Researcher: The surface this nanobody covers is a patch of strands, loops and a short helical stretch on a DUF982 domain-containing protein from Mesorhizobium. Numbering runs sequentially along each chain, not by an antibody scheme.

The target sequence is: MARTRRFRKPIVVQPGRIDRDRVVLSVSDAAEVLLKDWPTPASKTRLAAIAACLAVIRGDKPPRVARQAFIVAAKDARILLGEQI

The starting nanobody is: EVQLVESGGGLVQPGGSLRLSCAASGRIDSNYAMAWYRQAPGKGRELVAGIVFGRYTRYADSVKGRFTISRDNAKNTLYLQMNSLRPEDTAVYYCAAANIYSTGGQLYRESNMEYWGQGTLVTVSS

Here is the predicted structure of the unmutated complex.
Amino acid sequence: MARTRRFRKPIVVQPGRIDRDRVVLSVSDAAEVLLKDWPTPASKTRLAAIAACLAVIRGDKPPRVARQAFIVAAKDARILLGEQI
Amino acid sequence: EVQLVESGGGLVQPGGSLRLSCAASGRIDSNYAMAWYRQAPGKGRELVAGIVFGRYTRYADSVKGRFTISRDNAKNTLYLQMNSLRPEDTAVYYCAAANIYSTGGQLYRESNMEYWGQGTLVTVSS
């Protein structure tokens, strides 16, 4: 059974439709949201967040690197509702 | 056994107000997203409002500014304050809850809801 790399503090995003609202609990959750239904697919911050998620999945970086990159991308895309600090 | 019990439905005139309550068992804790759904006669069930972590709320466009969802953690009770009611708000209203971790953080998909109440009827007479 593969381990889920969870964030210590979850992130809440609202990508558009209410049925797409999501709590991002892990690096894999973040990658899924970045790859699906992202409102600004060409953005540099999205691409950087995807790269950070991959680096964490490969074991090259700790989960907080992906978490921070995701927050930056979500703010840039105006979908961040809140983050538990 | 019953984990969610709605109350507070009834008959109200257009422009009126009503407050729905949903008493939740202790099994439904802070790791649950909670929501109100409604189903009008002959229609599918639709999401009305949701709340997660006691503070992050979301509303269907049709009810924004008129309805307010809230949760009292001490009483483990979910509320829906419905103001400026319209005939199109007539429906059976359902309380629902989903464990955030079991759904991978997906909050308000109807198929992910683990618990449902039996519903409470709201009728707004024209």

How are its variants judged?

Modeller: All structures and binding effects here are computed, not measured. Each variant is built on and compared with the template, the best design so far. Mutations always refer to the binder.

Researcher: What do p.Gly104Asp, p.Gly105Arg and p.Gln106Asp do in CDR3?

Modeller: The variant scores below the template. Gly104 and Gly105 originally make backbone hydrogen bonds to target Arg22 and Val23, respectively, while Gln106 only grazes the surface. Side chains may disturb that close approach, but the variant has no reliable pose to confirm it.

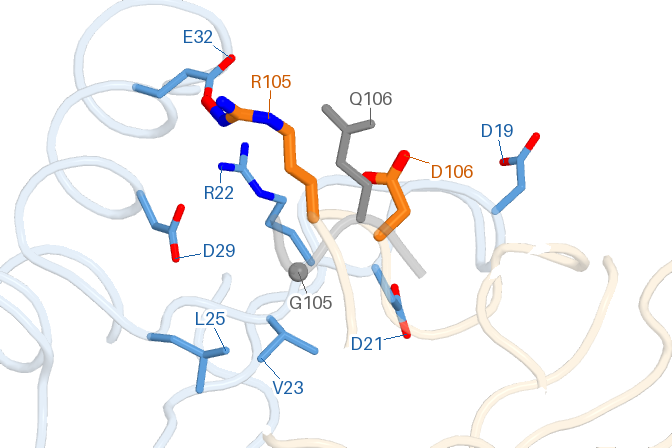
p.Gly105Arg and p.Gln106Asp, old residues gray and new orange, near target Asp21, Arg22 and Val23 in blue. These views use one predicted model apiece and draw its polar contacts as dashes; the text counts only contacts that most of the models share.

Researcher: And p.Arg58Ser in CDR2?

Modeller: Computed binding goes up, and this becomes the template. Arginine lies against target Gln14 and Ile18, bonds to the Gly16 backbone and forms a salt bridge with Asp21. Serine keeps the Ile18 contact and hydrogen-bonds to Gln14 and Asp21, suggesting that a compact hydroxyl suits this polar spot better. Other contacts shift too, with binder Tyr108 now reaching target Ile18.

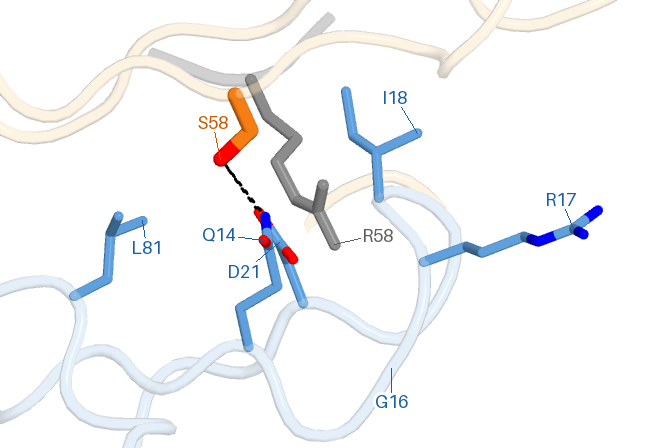
p.Arg58Ser beside target Gln14, Ile18 and Asp21.

Researcher: What about p.Tyr56Phe in CDR2, with p.Asn99Asp and p.Gln106Arg in CDR3?

Modeller: Computed binding is about level, so the template stays. Phe56 keeps tyrosine's contacts with target Leu81 and Gly82 and adds Val12, while position 99 remains uninvolved. Arg106 gains a salt bridge to target Glu32 but also approaches Arg22, so attraction and repulsion may cancel.

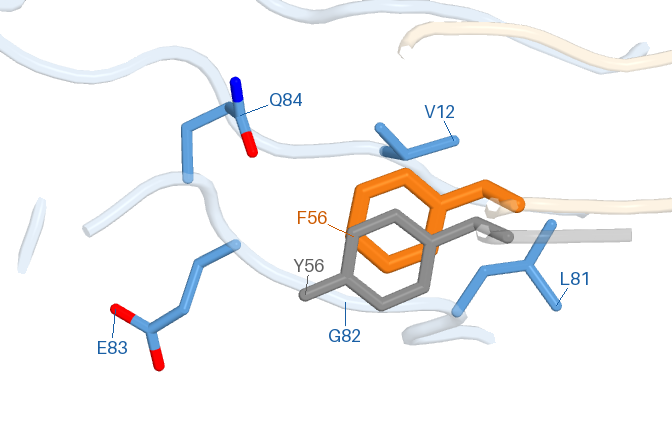
p.Tyr56Phe with target Val12, Leu81 and Gly82.

Researcher: How do p.Tyr59Ile in CDR2 and p.Ile100Arg in CDR3 fare?

Modeller: The pair outperforms the template in silico and is carried forward. Position 59 skims target Ile18 either way, and Arg100 only brushes target Val23, where isoleucine packs. Binder Phe53 regains Val23, while Tyr101 loses target Leu25. These contacts don't clearly explain the gain.

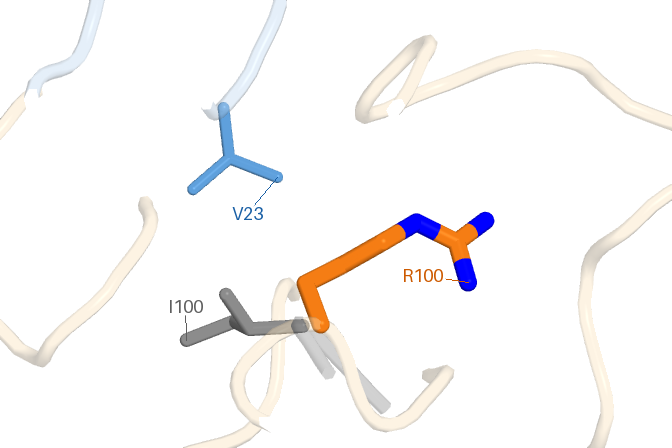
p.Ile100Arg near target Val23.

Researcher: What happens with p.Tyr56Asp, p.Ser58Gly and p.Tyr101Trp?

Modeller: Computed binding goes down sharply, with no dependable pose. In the template, Tyr56 covers target Leu81, Gly82 and Gln84, and Tyr101 in CDR3 meets target Arg6 and Pro10. Losing the Tyr56 ring and Ser58 hydroxyl plausibly costs both packing and hydrogen bonds, though tryptophan could contribute.

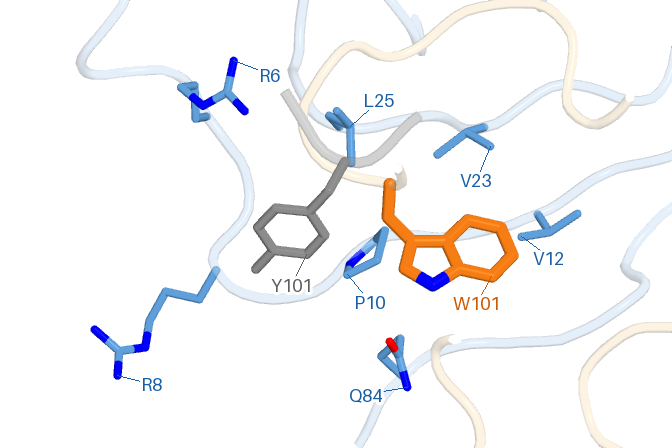
p.Tyr101Trp near target Arg6, Pro10 and Leu25.

Researcher: And p.Thr57Asn alone?

Modeller: It is computed to be unfavorable. This CDR2 threonine hardly reaches target Leu81, and asparagine makes no lasting contact, so the interface explains little. Threonine's branched side chain may help shape the backbone between binder Tyr56 and Ser58.

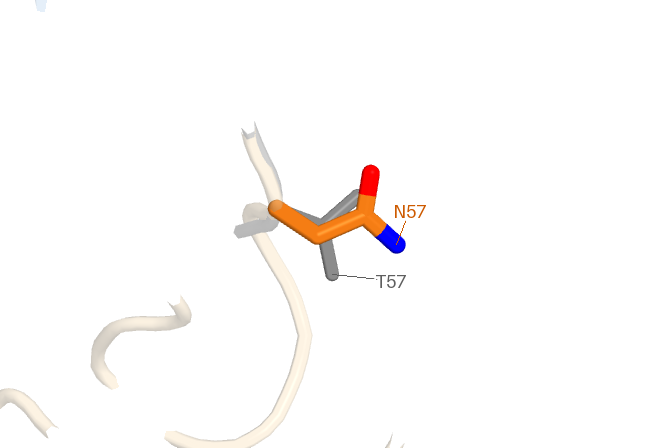
p.Thr57Asn, with no target residue close enough to draw.

Researcher: What of p.Tyr56Phe, p.Ser58Arg and p.Ser102Tyr?

Modeller: The variant scores far below the template and cannot be placed reliably. It removes the Tyr56 hydroxyl, likely costing a hydrogen bond to the target Gln84 backbone, and undoes the favorable Ser58. It also enlarges a CDR3 residue that grazes target Arg6 and Leu25. Their individual effects are unresolved.

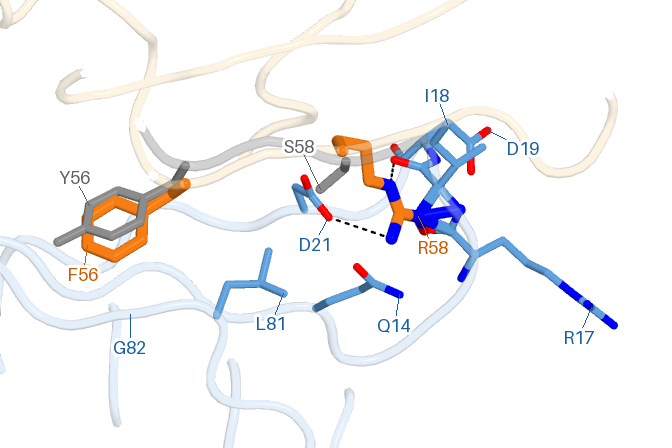
p.Tyr56Phe and p.Ser58Arg with target Gln14, Asp21 and Leu81.

Researcher: How about p.Arg100Asn with p.Gly105Leu?

Modeller: The pair underperforms in silico. Asn100 loses arginine's faint contacts. Leu105 rests against target Arg22, Asp29 and Glu32 but lacks glycine's backbone bond to Val23, and binder Tyr56 leaves target Leu81. A greasy side chain among charged residues may be poor compensation.

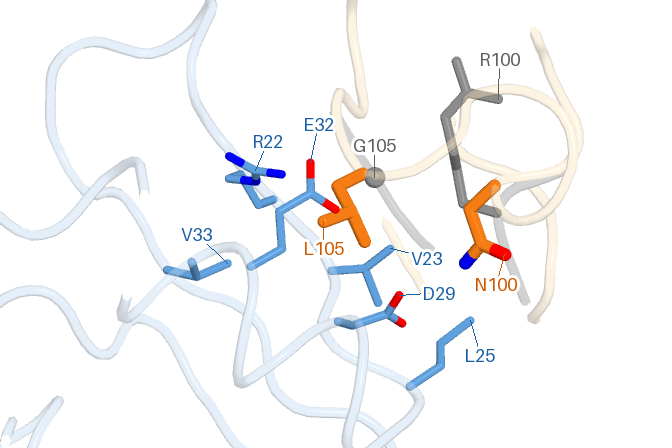
p.Gly105Leu and p.Arg100Asn near target Arg22, Val23, Asp29 and Glu32.

Researcher: And p.Ser58Thr with p.Gly105Leu?

Modeller: Computed binding goes down steeply, leaving no trustworthy pose. Leucine again threatens the backbone bond to target Val23. Threonine keeps a hydroxyl, but its extra methyl may crowd the spot beside target Gln14 and Asp21. Neither mutation is isolated here.

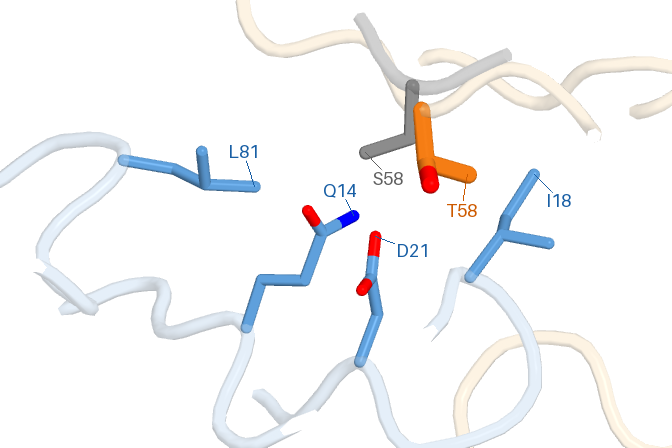
p.Ser58Thr, laid onto the template's pose, beside target Gln14, Ile18 and Asp21.

Researcher: What do p.Ile59Tyr, p.Gly104Lys and p.Leu107Val give?

Modeller: Together they score above the template and replace it. Val107 in CDR3 keeps leucine's backbone bond to target Asp21 and its packing against Asp21 and Val23, but lets go of Arg22. Tyr59 still only skims target Ile18, and Lys104 has no stable partner. Binder Tyr32 and Val52 now reach target Val23, and Gln106 meets target Arg20, so the benefit may come from the loops settling differently.

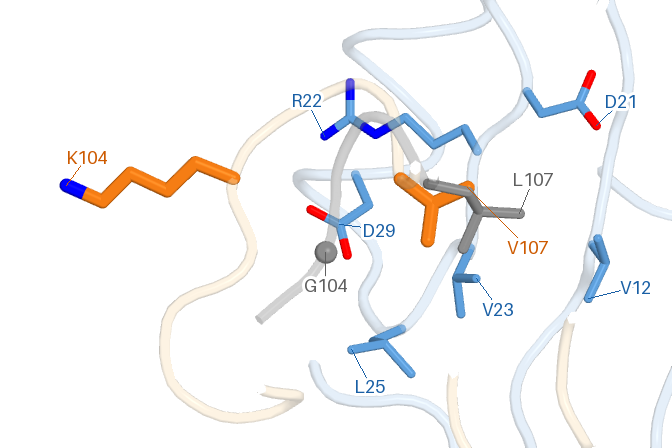
p.Leu107Val and p.Gly104Lys with target Asp21, Arg22 and Val23.

Researcher: What about p.Val107Tyr and p.Tyr108His?

Modeller: They are computed to be strongly unfavorable, and the pose becomes uncertain. The template's two CDR3 residues together cover target Ile18, Asp21 and Val23. A bulky ring at 107 might disrupt the backbone pairing, while histidine offers less hydrophobic surface at 108.

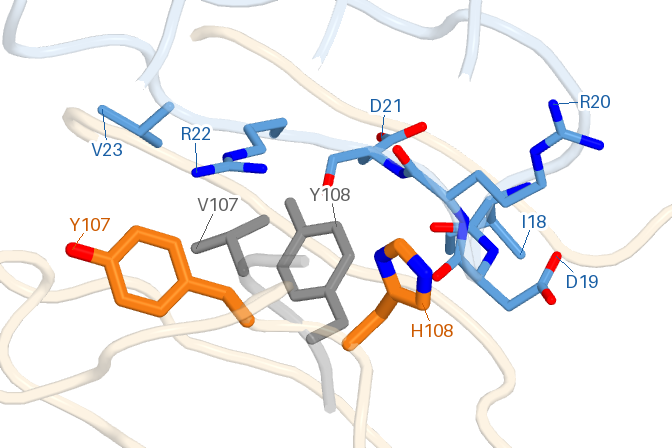
p.Val107Tyr and p.Tyr108His, laid onto the template's pose, near target Ile18, Asp21 and Val23.

Researcher: And p.Tyr32Gly in CDR1, with p.Gly105Tyr and p.Tyr108Ser?

Modeller: This variant underperforms badly in silico, with no convincing placement. It strips the Tyr32 ring from target Val23 and the Tyr108 ring from target Ile18 and Asp21. A new ring at 105, where glycine now just brushes target Arg22, apparently cannot compensate and may itself interfere.

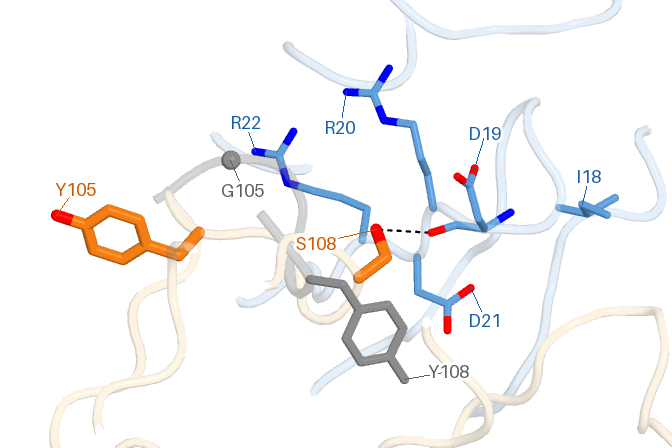
p.Tyr108Ser and p.Gly105Tyr near target Ile18, Asp21 and Arg22.

Researcher: How do p.Tyr56Val, p.Ser58Leu and p.Gly105Tyr compare?

Modeller: They score far below the template. With no reliable pose, the reasons are inferred: valine may not span target Val12, Leu81 and Gly82 as tyrosine does, and leucine's side chain cannot replace serine's hydrogen bonds. Tyr105 may also restrict the loop.

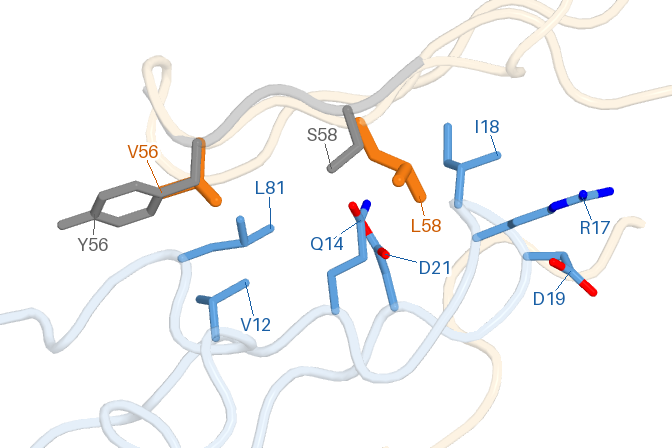
p.Tyr56Val and p.Ser58Leu, laid onto the template's pose, with target Val12, Gln14, Asp21 and Leu81.

Researcher: What about p.Ser58Asn, p.Tyr59Ser and p.Tyr108Ser?

Modeller: Computed binding goes down greatly, and no clear pose emerges. All three original residues lie near target Ile18, though Tyr59 only marginally. The serines probably leave it less covered, and asparagine may be too long to reproduce the bonds to target Gln14 and Asp21.

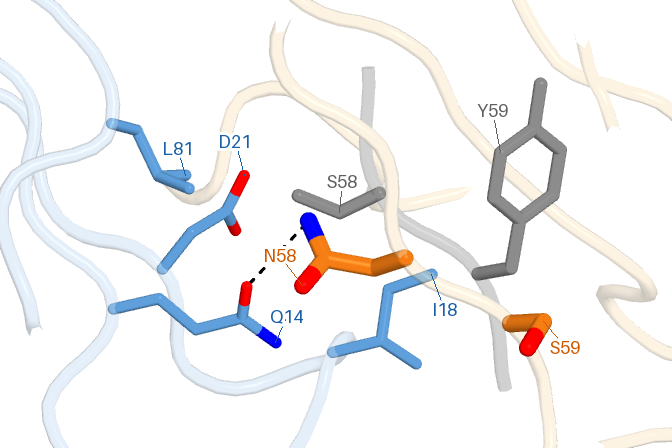
p.Ser58Asn and p.Tyr59Ser beside target Gln14, Ile18 and Asp21.

Researcher: And p.Tyr108Trp by itself?

Modeller: It is computed to be highly unfavorable. Tryptophan retains the contacts with target Ile18 and Asp21 and even adds a hydrogen bond to Asp21, while binder Tyr32 loses target Val23. The larger ring may shift the fit, but the contacts don't account for so large a drop.

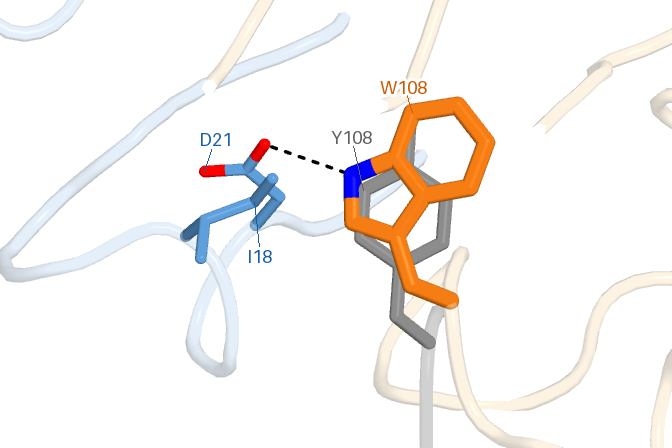
p.Tyr108Trp with target Ile18 and Asp21.

Researcher: What does p.Ser58Val do alone?

Modeller: It scores far below the template and has no dependable pose. Valine is fairly small, but its branched, nonpolar side chain cannot hydrogen-bond to target Gln14 or Asp21 as serine does. That suggests small size alone is insufficient here.

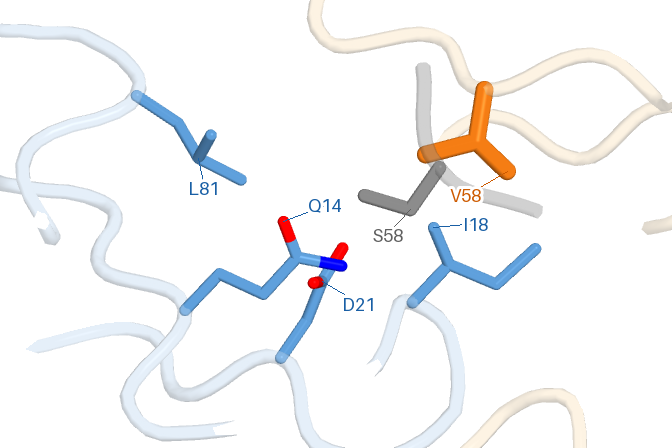
p.Ser58Val near target Gln14, Ile18 and Asp21.

Researcher: How about p.Phe53Leu in CDR2 with p.Gln106Arg?

Modeller: The pair underperforms in silico. Leu53 keeps target Pro10 and Val12 but trades Val23 for Gln84, and binder Tyr32 and Val52 lose Val23 too. Where Gln106 lies against target Asp19 and Arg20, arginine forms a salt bridge to Asp37 but sits close to the positive Arg20. Lost packing and repulsion may outweigh that bridge.

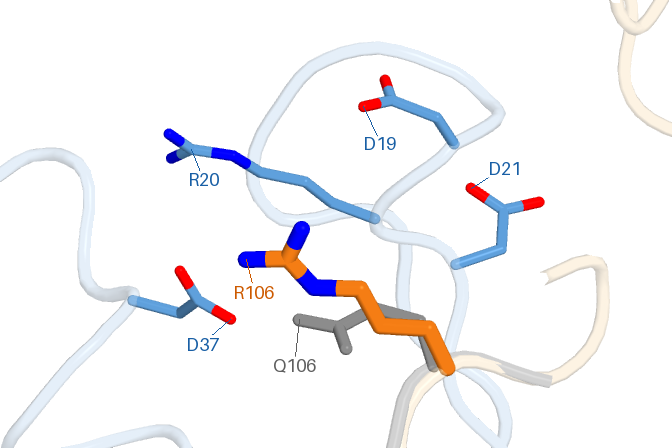
p.Gln106Arg near target Asp19, Arg20 and Asp37.

Researcher: And p.Phe53Arg, p.Tyr59Leu and p.Gln106His?

Modeller: Computed binding goes down by a wide margin. Arg53 keeps target Pro10 but loses Val12 and Val23, and binder Tyr32 also leaves Val23. Leu59 stays peripheral, while His106 retains target Arg20 and hydrogen-bonds to Asp37. Putting a charge on the hydrophobic patch is a plausible cause, though not an isolated one.

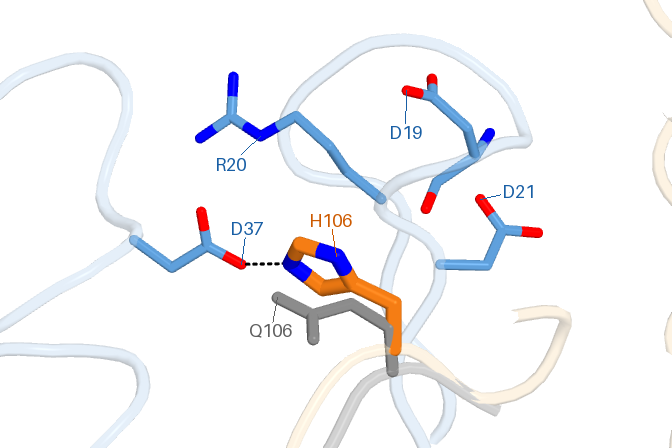
p.Gln106His with target Asp19, Arg20 and Asp37.

Researcher: Which design ranks highest overall?

Modeller: The one carrying p.Arg58Ser, p.Ile100Arg, p.Gly104Lys and p.Leu107Val, with tyrosine back at 59. It scores far above the start and has a confidently predicted interface.

Its sequence is: EVQLVESGGGLVQPGGSLRLSCAASGRIDSNYAMAWYRQAPGKGRELVAGIVFGRYTSYADSVKGRFTISRDNAKNTLYLQMNSLRPEDTAVYYCAAANRYSTKGQVYRESNMEYWGQGTLVTVSS

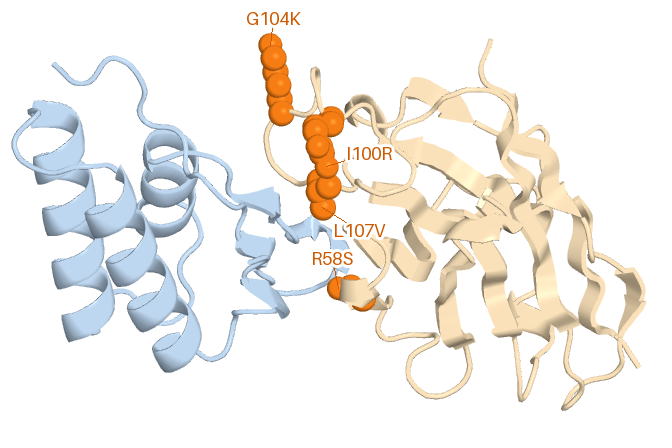
The final complex, with the target pale blue, the binder pale orange and side chains that differ from the start as orange spheres.

Researcher: What does this target want from a binder?

Modeller: The predictions favor hydrophobic cover for its exposed nonpolar residues. Binder Phe53 spans target Pro10, Val12 and Val23, and Tyr56 covers target Val12, Leu81 and Gly82. Binder Tyr32, Val52 and Val107 gather around target Val23, while Tyr108 and framework Leu47 meet target Ile18.

They also favor precise polar contacts: a small hydroxyl at binder 58 for target Gln14 and Asp21, and a backbone bond from 107 to Asp21. Neutral Gln106 rests against target Asp19 and Arg20, and framework Asp61 pairs with target Arg17. Of the retained mutations, only Ser58 shows a benefit on its own.

Single mutations argue against valine at 58, tryptophan at 108 and, less strongly, asparagine at 57. Combined mutations suggest keeping glycine at 105 and avoiding small or charged replacements for the rings at 53, 56 and 108. In these models, an added hydrogen bond or salt bridge does not pay off when cover over target Val23 is lost with it.